Fitting a minibinder to the loops of a phosphatase

An exposed hydrophobic loop poses a chemical problem: a binder has to cover its nonpolar side chains while accommodating the backbone groups and charges around them, which water would otherwise satisfy. The target here, a low molecular weight phosphatase family protein from Clostridia, presented such a loop, and the binder was a helical protein of 64 residues. All structures were computed, as was every verdict on whether a swap helped, hurt or made no difference; nothing was measured.

Target sequence: MNTFDKVIFVCNGNTCRSPMAATVMANLKQDIISESRGMVVLFPEPYNPKAVAVAAKHNMIIPNNSAKQLLNEDFGNDTLVLAMNSHMKQKIYDEYSEAINVYTLSEYAGEPEQDIKDPYGKGIEEYNACFEMICRLVGKVAEYLDGLSEEKEDKGEEQ

Starting binder: SNGMTEPQRVAFMKREAAPKLRKIIRKNPGNPRFQRWLNRLLAAKTSAQIYTVKDEVIDLDMSQ

Co-folded model of the target and the binder:
């Protein structure tokens, strides 16, 4: 049973869903490093203002970072990678020789059939619905990871 | 702006994006759309034009 020091959320452009997910995890679980990456990042751009606004509406501050490309050096035994859907998960395994510990956010949350619709290009209401779904799914992941930490302490396991 | 003028921002975005598009073209030799995107990127005069290219590249990637 693996424990993780870092979680990386991956969406297509790293301006919407994955920054929201990383921010939610950082607010729920401070004992893990939470980051985000994109499948296609042509240049370092700021996160989408609607994503920032919706997070702020829910009292969460998305850091003022720029979009980052997912790289082979991002993978490791201590790093969990959570993609937004199964197609993206498959592309990561197909395109990254170092890919390990890659799951969809929904499957890792125990809801493998749950779709996380891409809000890009849509209105604030779609961003808010996406953010609330992400809060729920990331909350389940955080609870699961807390259970692994408690199990490790009870058994004296080391990372 | 962090002290960047629009021409400086456009130049920076081109420097970052062009090699990434060239890599995508090499991986997808049968898709002329990527070459057209590179041509548009290099011809761009505003950051908005470059964002439009980026959005189109991402849209295709999501459909593949």
């Amino acid at each position: 049973m693996n424990t993780f020091d870092k979680v990386i959320f991956v969406c297509n452009g790293n301006t919407c869903r994955s920054p929201m997910a990383a921010t939610v995890m950082a607010n729920l679980k401070q004992d893990i490093i939470s980051e985000s990456r994109g499948m296609v990042v042509l240049f370092p751009e700021p996160y989408n203002p609607k994503a920032v606004a919706v997070a702020a509406k829910h009292n969460m501050i998305i850091p003022n970072n720029s979009a980052k490309q997912l790289l082979n050096e991002d993978f490791g035994n201590d790093t969990l990678v959570l993609a937004m859907n199964s197609h993206m998960k498959q592309k990561i395994y197909d395109e990254y020789s170092e890919a390990i510990n890659v799951y969809t956010l929904s499957e890792y949350a125990g809801e493998p059939e749950q779709d996380i619709k891409d809000p890009y290009g849509k209105g604030i209401e779609e961003y808010n619905a996406c953010f609330e779904m992400i809060c729920r799914l990331v909350g389940k992941v955080a609870e699961y990871l807390d259970g692994l930490s408690e199990e490790k302490e009870d058994k004296g396991e080391e990372q | 702006s962090n002290g960047m003028t629009e021409p400086q921002r456009v130049a920076f975005m081109k420097r970052e994006a062009a090699p990434k598009l060239r890599k995508i073209i090499r991986k997808n030799p049968g898709n002329p759309r990527f070459q057209r995107w590179l041509n548009r990127l290099l011809a761009a005069k505003t950051s908005a034009q470059i964002y439009t290219v980026k959005d189109e590249v991402i849209d295709l990637d999501m459909s593949q």

Each candidate was made from the best design so far and compared with it. Swaps always refer to the binder, and target residues are labelled as such.

1. A17G removed a methyl group in helix 1, where alanine lay against target L42 and formed a backbone-to-backbone hydrogen bond with it. Predicted binding was weaker. Glycine kept the bond but lost the packing, and its flexibility may also have loosened the helix.

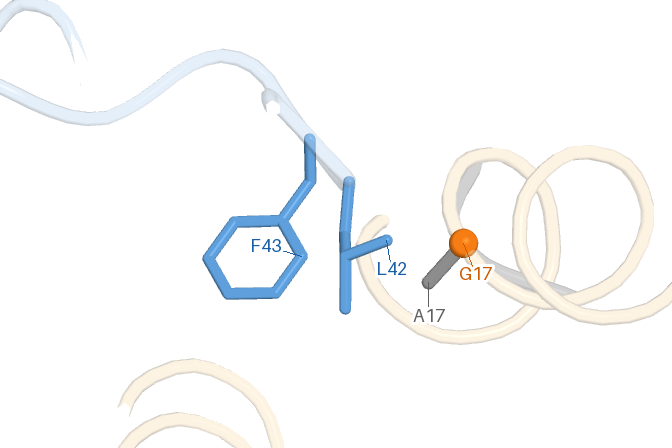
A17G near target L42 and F43, with the old side chain in gray, the new one in orange and target residues in blue. Dashes in these pictures mark polar contacts in a single prediction; only those that persist from model to model count as bonds in the text.

2. E16K/K54R changed both contacting helices. E16 rested on target F43 and P44, while K54, in helix 3, lay along target L42 and F43, formed a salt bridge with target E45 and hydrogen-bonded to target Y120. The pair was predicted to be neutral and was not kept. Both new residues reproduced the old contacts, although binder Y51 lost touch with target E45. Arginine, like lysine, offers a positive tip on a long stem, which probably let it fill the same role.

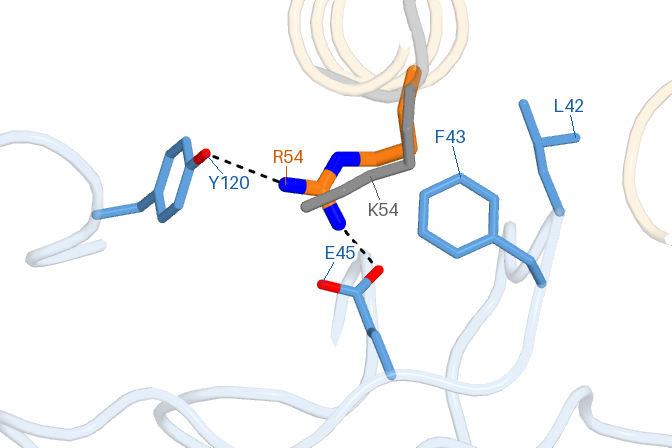
K54R among target L42, F43, E45 and Y120.

3. Y51K/M62H replaced a helix 3 tyrosine that touched target F43 and E45, and a methionine that touched target N12 and D118. The modelled interface deteriorated. K51 only grazed the tyrosine's partners, and H62 retained target N12 but not D118. Either loss could have been responsible.

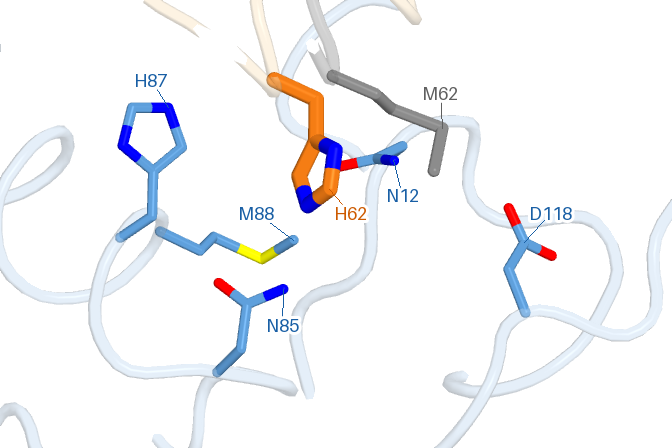
M62H with target N12, N85, H87, M88 and D118.

4. E16H put an imidazole ring where glutamate had met target F43 and P44. This swap was predicted to improve binding, and the candidate became the best design so far. Histidine touched the same residues, so the contacts alone did not explain the gain. A flat, largely uncharged ring may suit phenylalanine and proline better than a carboxylate does.

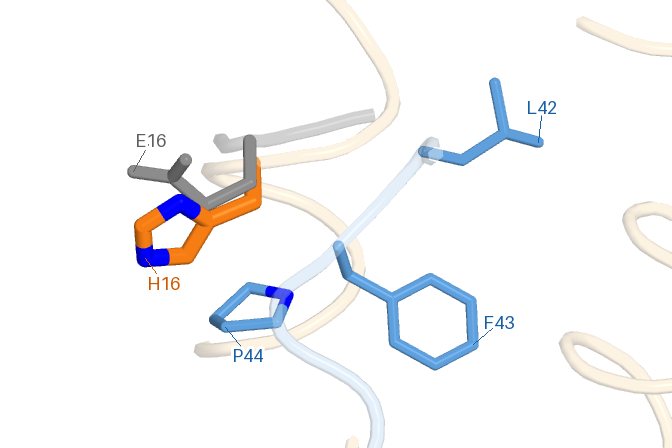
E16H beside target L42, F43 and P44.

5. M13W/H16F placed large aromatics in helix 1, where M13 touched target F43 and H16 touched target F43 and P44. Predicted binding was far weaker. No reliable bound arrangement emerged, so new contacts could not be assigned. Crowding around target F43 was one possible cause.

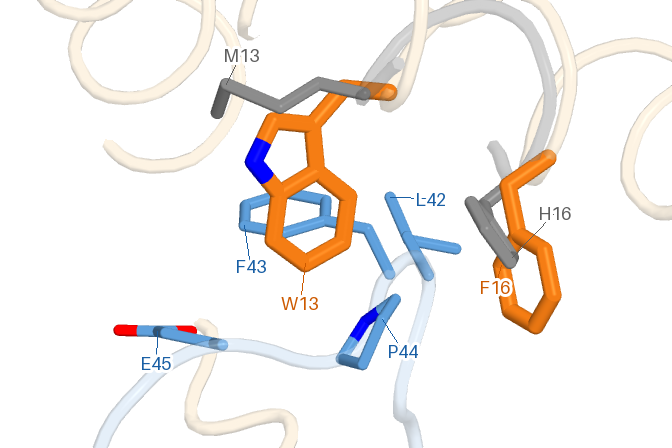
M13W/H16F laid onto the earlier design's pose, with target L42, F43, P44 and E45.

6. I58M exchanged a branched side chain in helix 3, then resting on target V40, for a longer, flexible one. The modelled interface deteriorated sharply, even though methionine kept that contact and also reached target N12 and G13. Extra reach need not mean a better fit, and compact isoleucine may simply have matched the space more closely.

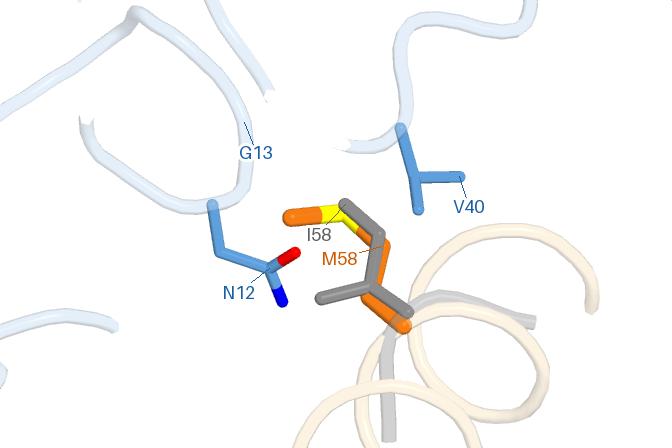
I58M near target N12, G13 and V40.

7. F12W/D55P enlarged the helix 1 ring that lay on target P44 and replaced the helix 3 aspartate that touched and hydrogen-bonded to target Y120. The pair was predicted to be strongly deleterious, and the binder could not be placed with confidence. Proline tends to disrupt helices and cannot supply aspartate's side-chain bond, but the bulkier tryptophan may have contributed too.

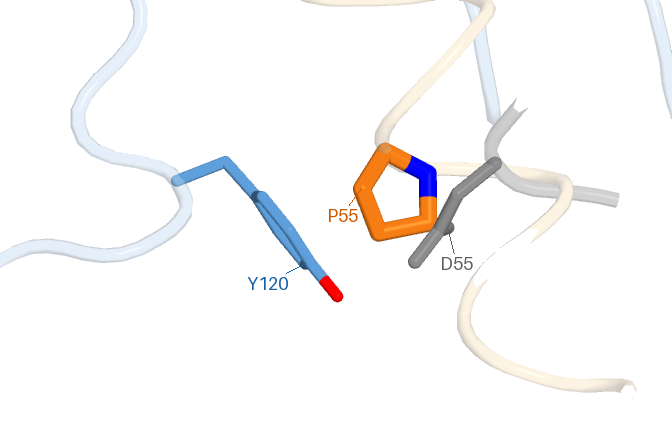
D55P opposite target Y120.

8. Y51M took away the aromatic ring that contacted target F43 and E45. It was predicted to impair binding. Methionine still touched both residues, leaving no clear explanation in the contacts.

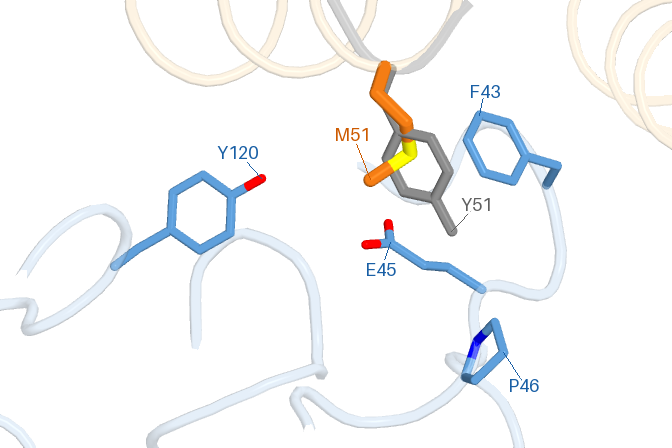
Y51M with target F43, E45, P46 and Y120.

9. L21I/Y51N altered a helix 1 leucine that leaned on target L42, along with the tyrosine beside target F43 and E45. Predicted binding was essentially unchanged, and the swaps were dropped. I21 made no lasting contact, and N51 merely brushed its neighbours on the target. This unexplained tolerance argued against a strict need for a ring at binder position 51.

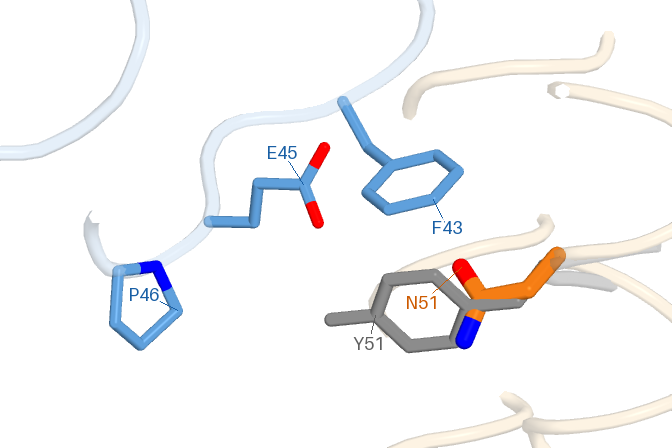
Y51N with target F43, E45 and P46.

10. F12M/D55Y replaced the phenylalanine on target P44 and the aspartate bonded to target Y120. Together they were predicted to impair binding severely. Both new residues touched the same partners, but the hydrogen bond from position 55 disappeared. Elsewhere, binder M62 gained contact with target H87 and M88, while binder Y51 lost target E45. The missing bond was a plausible cause, though not separable from the loss of the F12 ring.

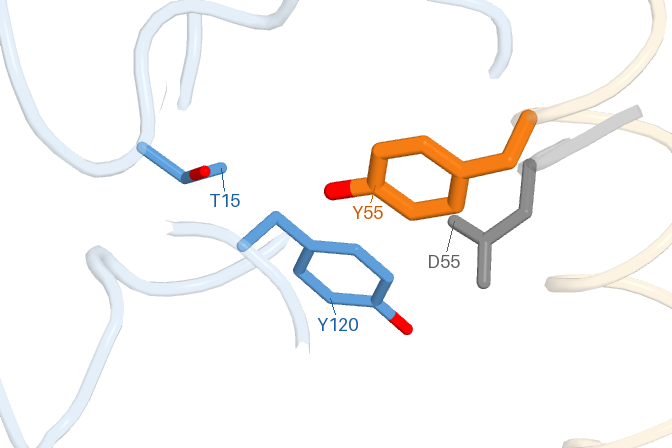
D55Y near target T15 and Y120.

11. H16F, now on its own, replaced the histidine on target F43 and P44. The swap was predicted to be neutral, so histidine stayed. Phenylalanine covered the same residues, consistent with either ring suiting this surface. That pointed to M13W, alone or in combination with F16, as the problem in candidate 5.

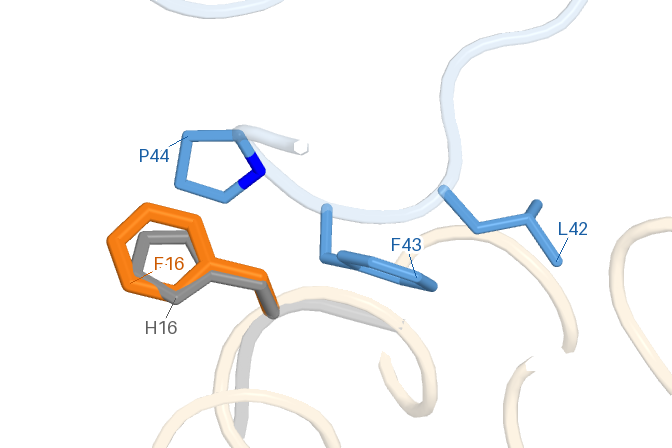
H16F beside target L42, F43 and P44.

12. I50L/Q64E changed a helix 3 isoleucine that pressed against target F43, and the terminal glutamine, which only skimmed target H87 and K91. Predicted binding was weaker. L50 had little contact with target F43, and E64 just brushed target H87, forming no salt bridge with target K91. Shifting the branch point at position 50 may have loosened the packing, but neither swap was tested alone.

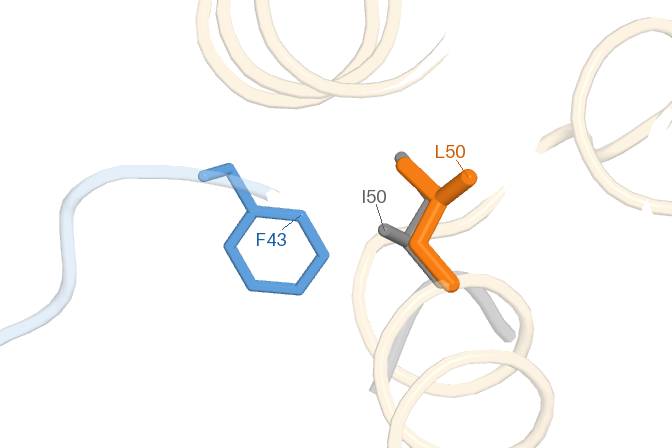
I50L next to target F43.

13. K20M removed the charge from a helix 1 lysine that lay on target L42 and hydrogen-bonded to the backbone of target V41. The change was predicted to be deleterious. Methionine kept the packing and reached target Q69, but had no amino group to donate the bond. The added nonpolar contact apparently could not make up for that.

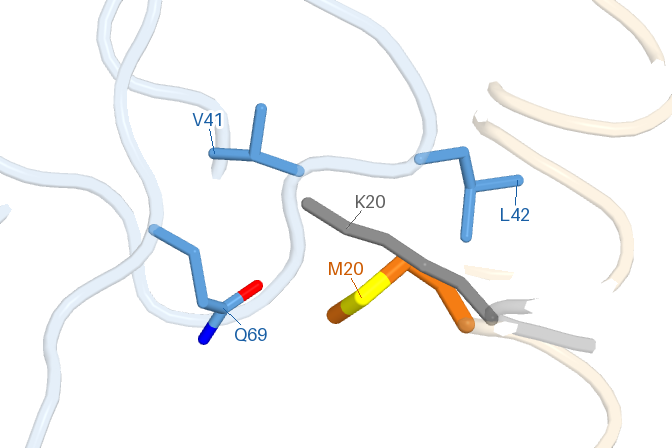
K20M with target V41, L42 and Q69.

14. N2P/D61S changed a loop asparagine with no lasting target contact and an aspartate late in helix 3. D61 touched target V40 and formed a salt bridge with target K91, but also sat near the negative charge of target E95. The modelled interface improved, making this candidate the best design so far. P2 stayed clear of the target, S61 made a backbone hydrogen bond with target K91, and binder M62 gained packing on target M39, M88 and K91. Relief of charge repulsion and a better-seated helix end may have outweighed the lost salt bridge, although a contribution from proline could not be excluded.

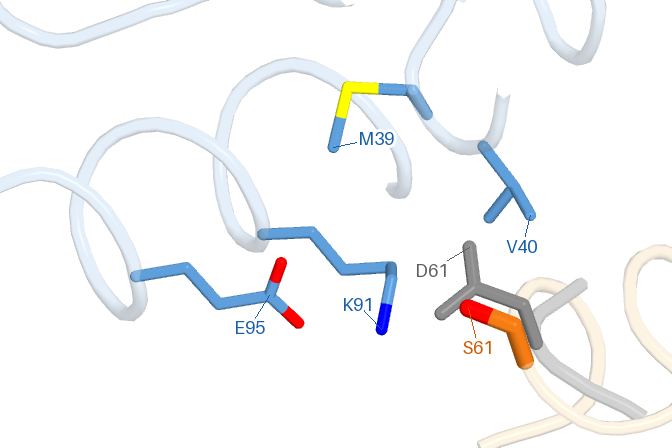
D61S among target M39, V40, K91 and E95.

15. K45Q neutralised a binder loop residue that had no persistent contact with the target. Predicted binding stayed about the same, and lysine was retained. Glutamine did not engage the target either, which probably explained the lack of effect.

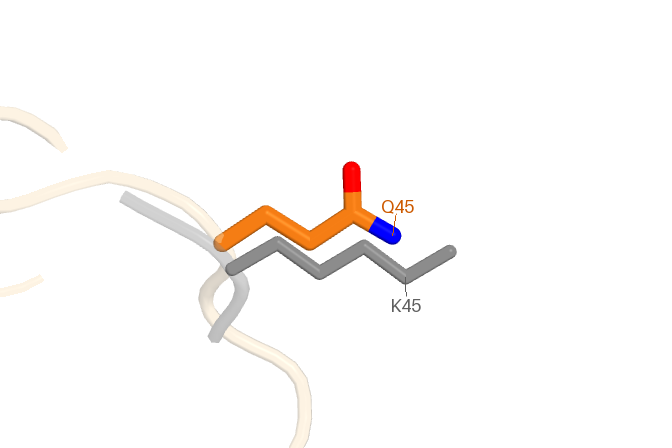
K45Q, with no target residue near enough to be drawn.

16. G30D/R33K changed a loop glycine and a helix 2 arginine, both away from the interface. The pair was predicted to be neutral and was set aside. Neither new residue reached the target, so the added negative charge presumably mattered little.

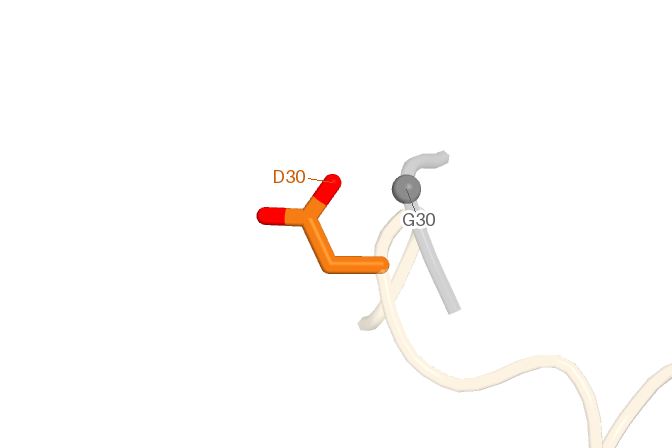
G30D, with no target residue in drawing range.

17. D55Q substituted a longer, neutral amide for the aspartate hydrogen-bonded to target Y120. Predicted binding was weaker. Glutamine still touched that tyrosine but did not bond to it. Binder K54 also lost its bond to target Y120, and binder V57 slipped off target L42. The short carboxylate probably helped organise this polar cluster, in keeping with the losses in candidates 7 and 10.

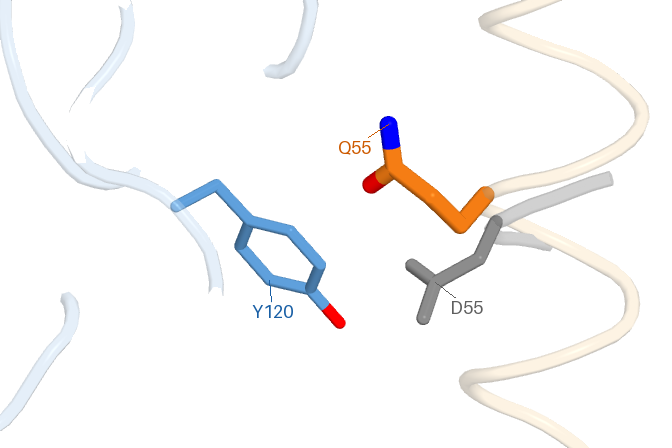
D55Q opposite target Y120.

18. R36E reversed the charge of a helix 2 residue that made no stable target contact. The modelled interface neither improved nor deteriorated appreciably, and the swap was not adopted. Glutamate also stayed off the target. Binder L21 lost contact with target L42, suggesting, as in candidate 9, that this contact was dispensable.

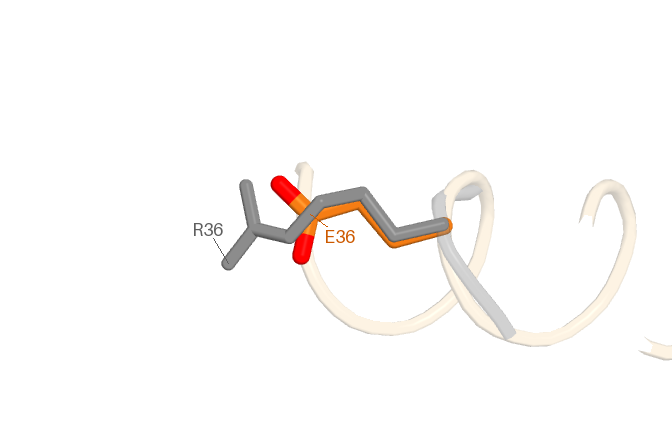
R36E, with no target residue close enough to show.

The best design overall was candidate 14, carrying N2P/E16H/D61S. It had a confidently modelled interface and was predicted to bind more strongly than the starting design.

Final binder: SPGMTEPQRVAFMKRHAAPKLRKIIRKNPGNPRFQRWLNRLLAAKTSAQIYTVKDEVIDLSMSQ

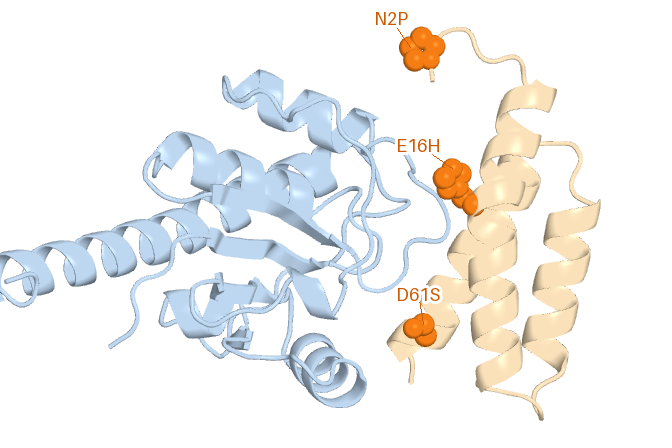
The final complex, with the target in pale blue, the binder in pale orange and side chains that differ from the start as orange spheres.

For this target, the predictions favored close nonpolar cover of its loop from V40 to P44, supplied by binder F12, M13, A17, I50, V57 and I58, with a histidine or phenylalanine ring at position 16. They also favored specific polar partners: binder K20 for the backbone of target V41, a long positive side chain at position 54 for target E45 and Y120, and binder D55 for target Y120. Small, neutral S61, tested only alongside N2P, appeared to suit the region near target K91 and E95, with binder M62 packed beside it. Tyrosine remained a sound choice at binder position 51, though the evidence there was mixed, and swaps at positions 30, 33, 36 and 45 made little difference.

The predictions disfavored glycine at binder position 17, methionine at 20, 51 or 58, every tested replacement of D55 and, less certainly, tryptophan at 13. Overall, they favored keeping a snug fit and the hydrogen bonds around the target's loops over simply reaching more of its residues.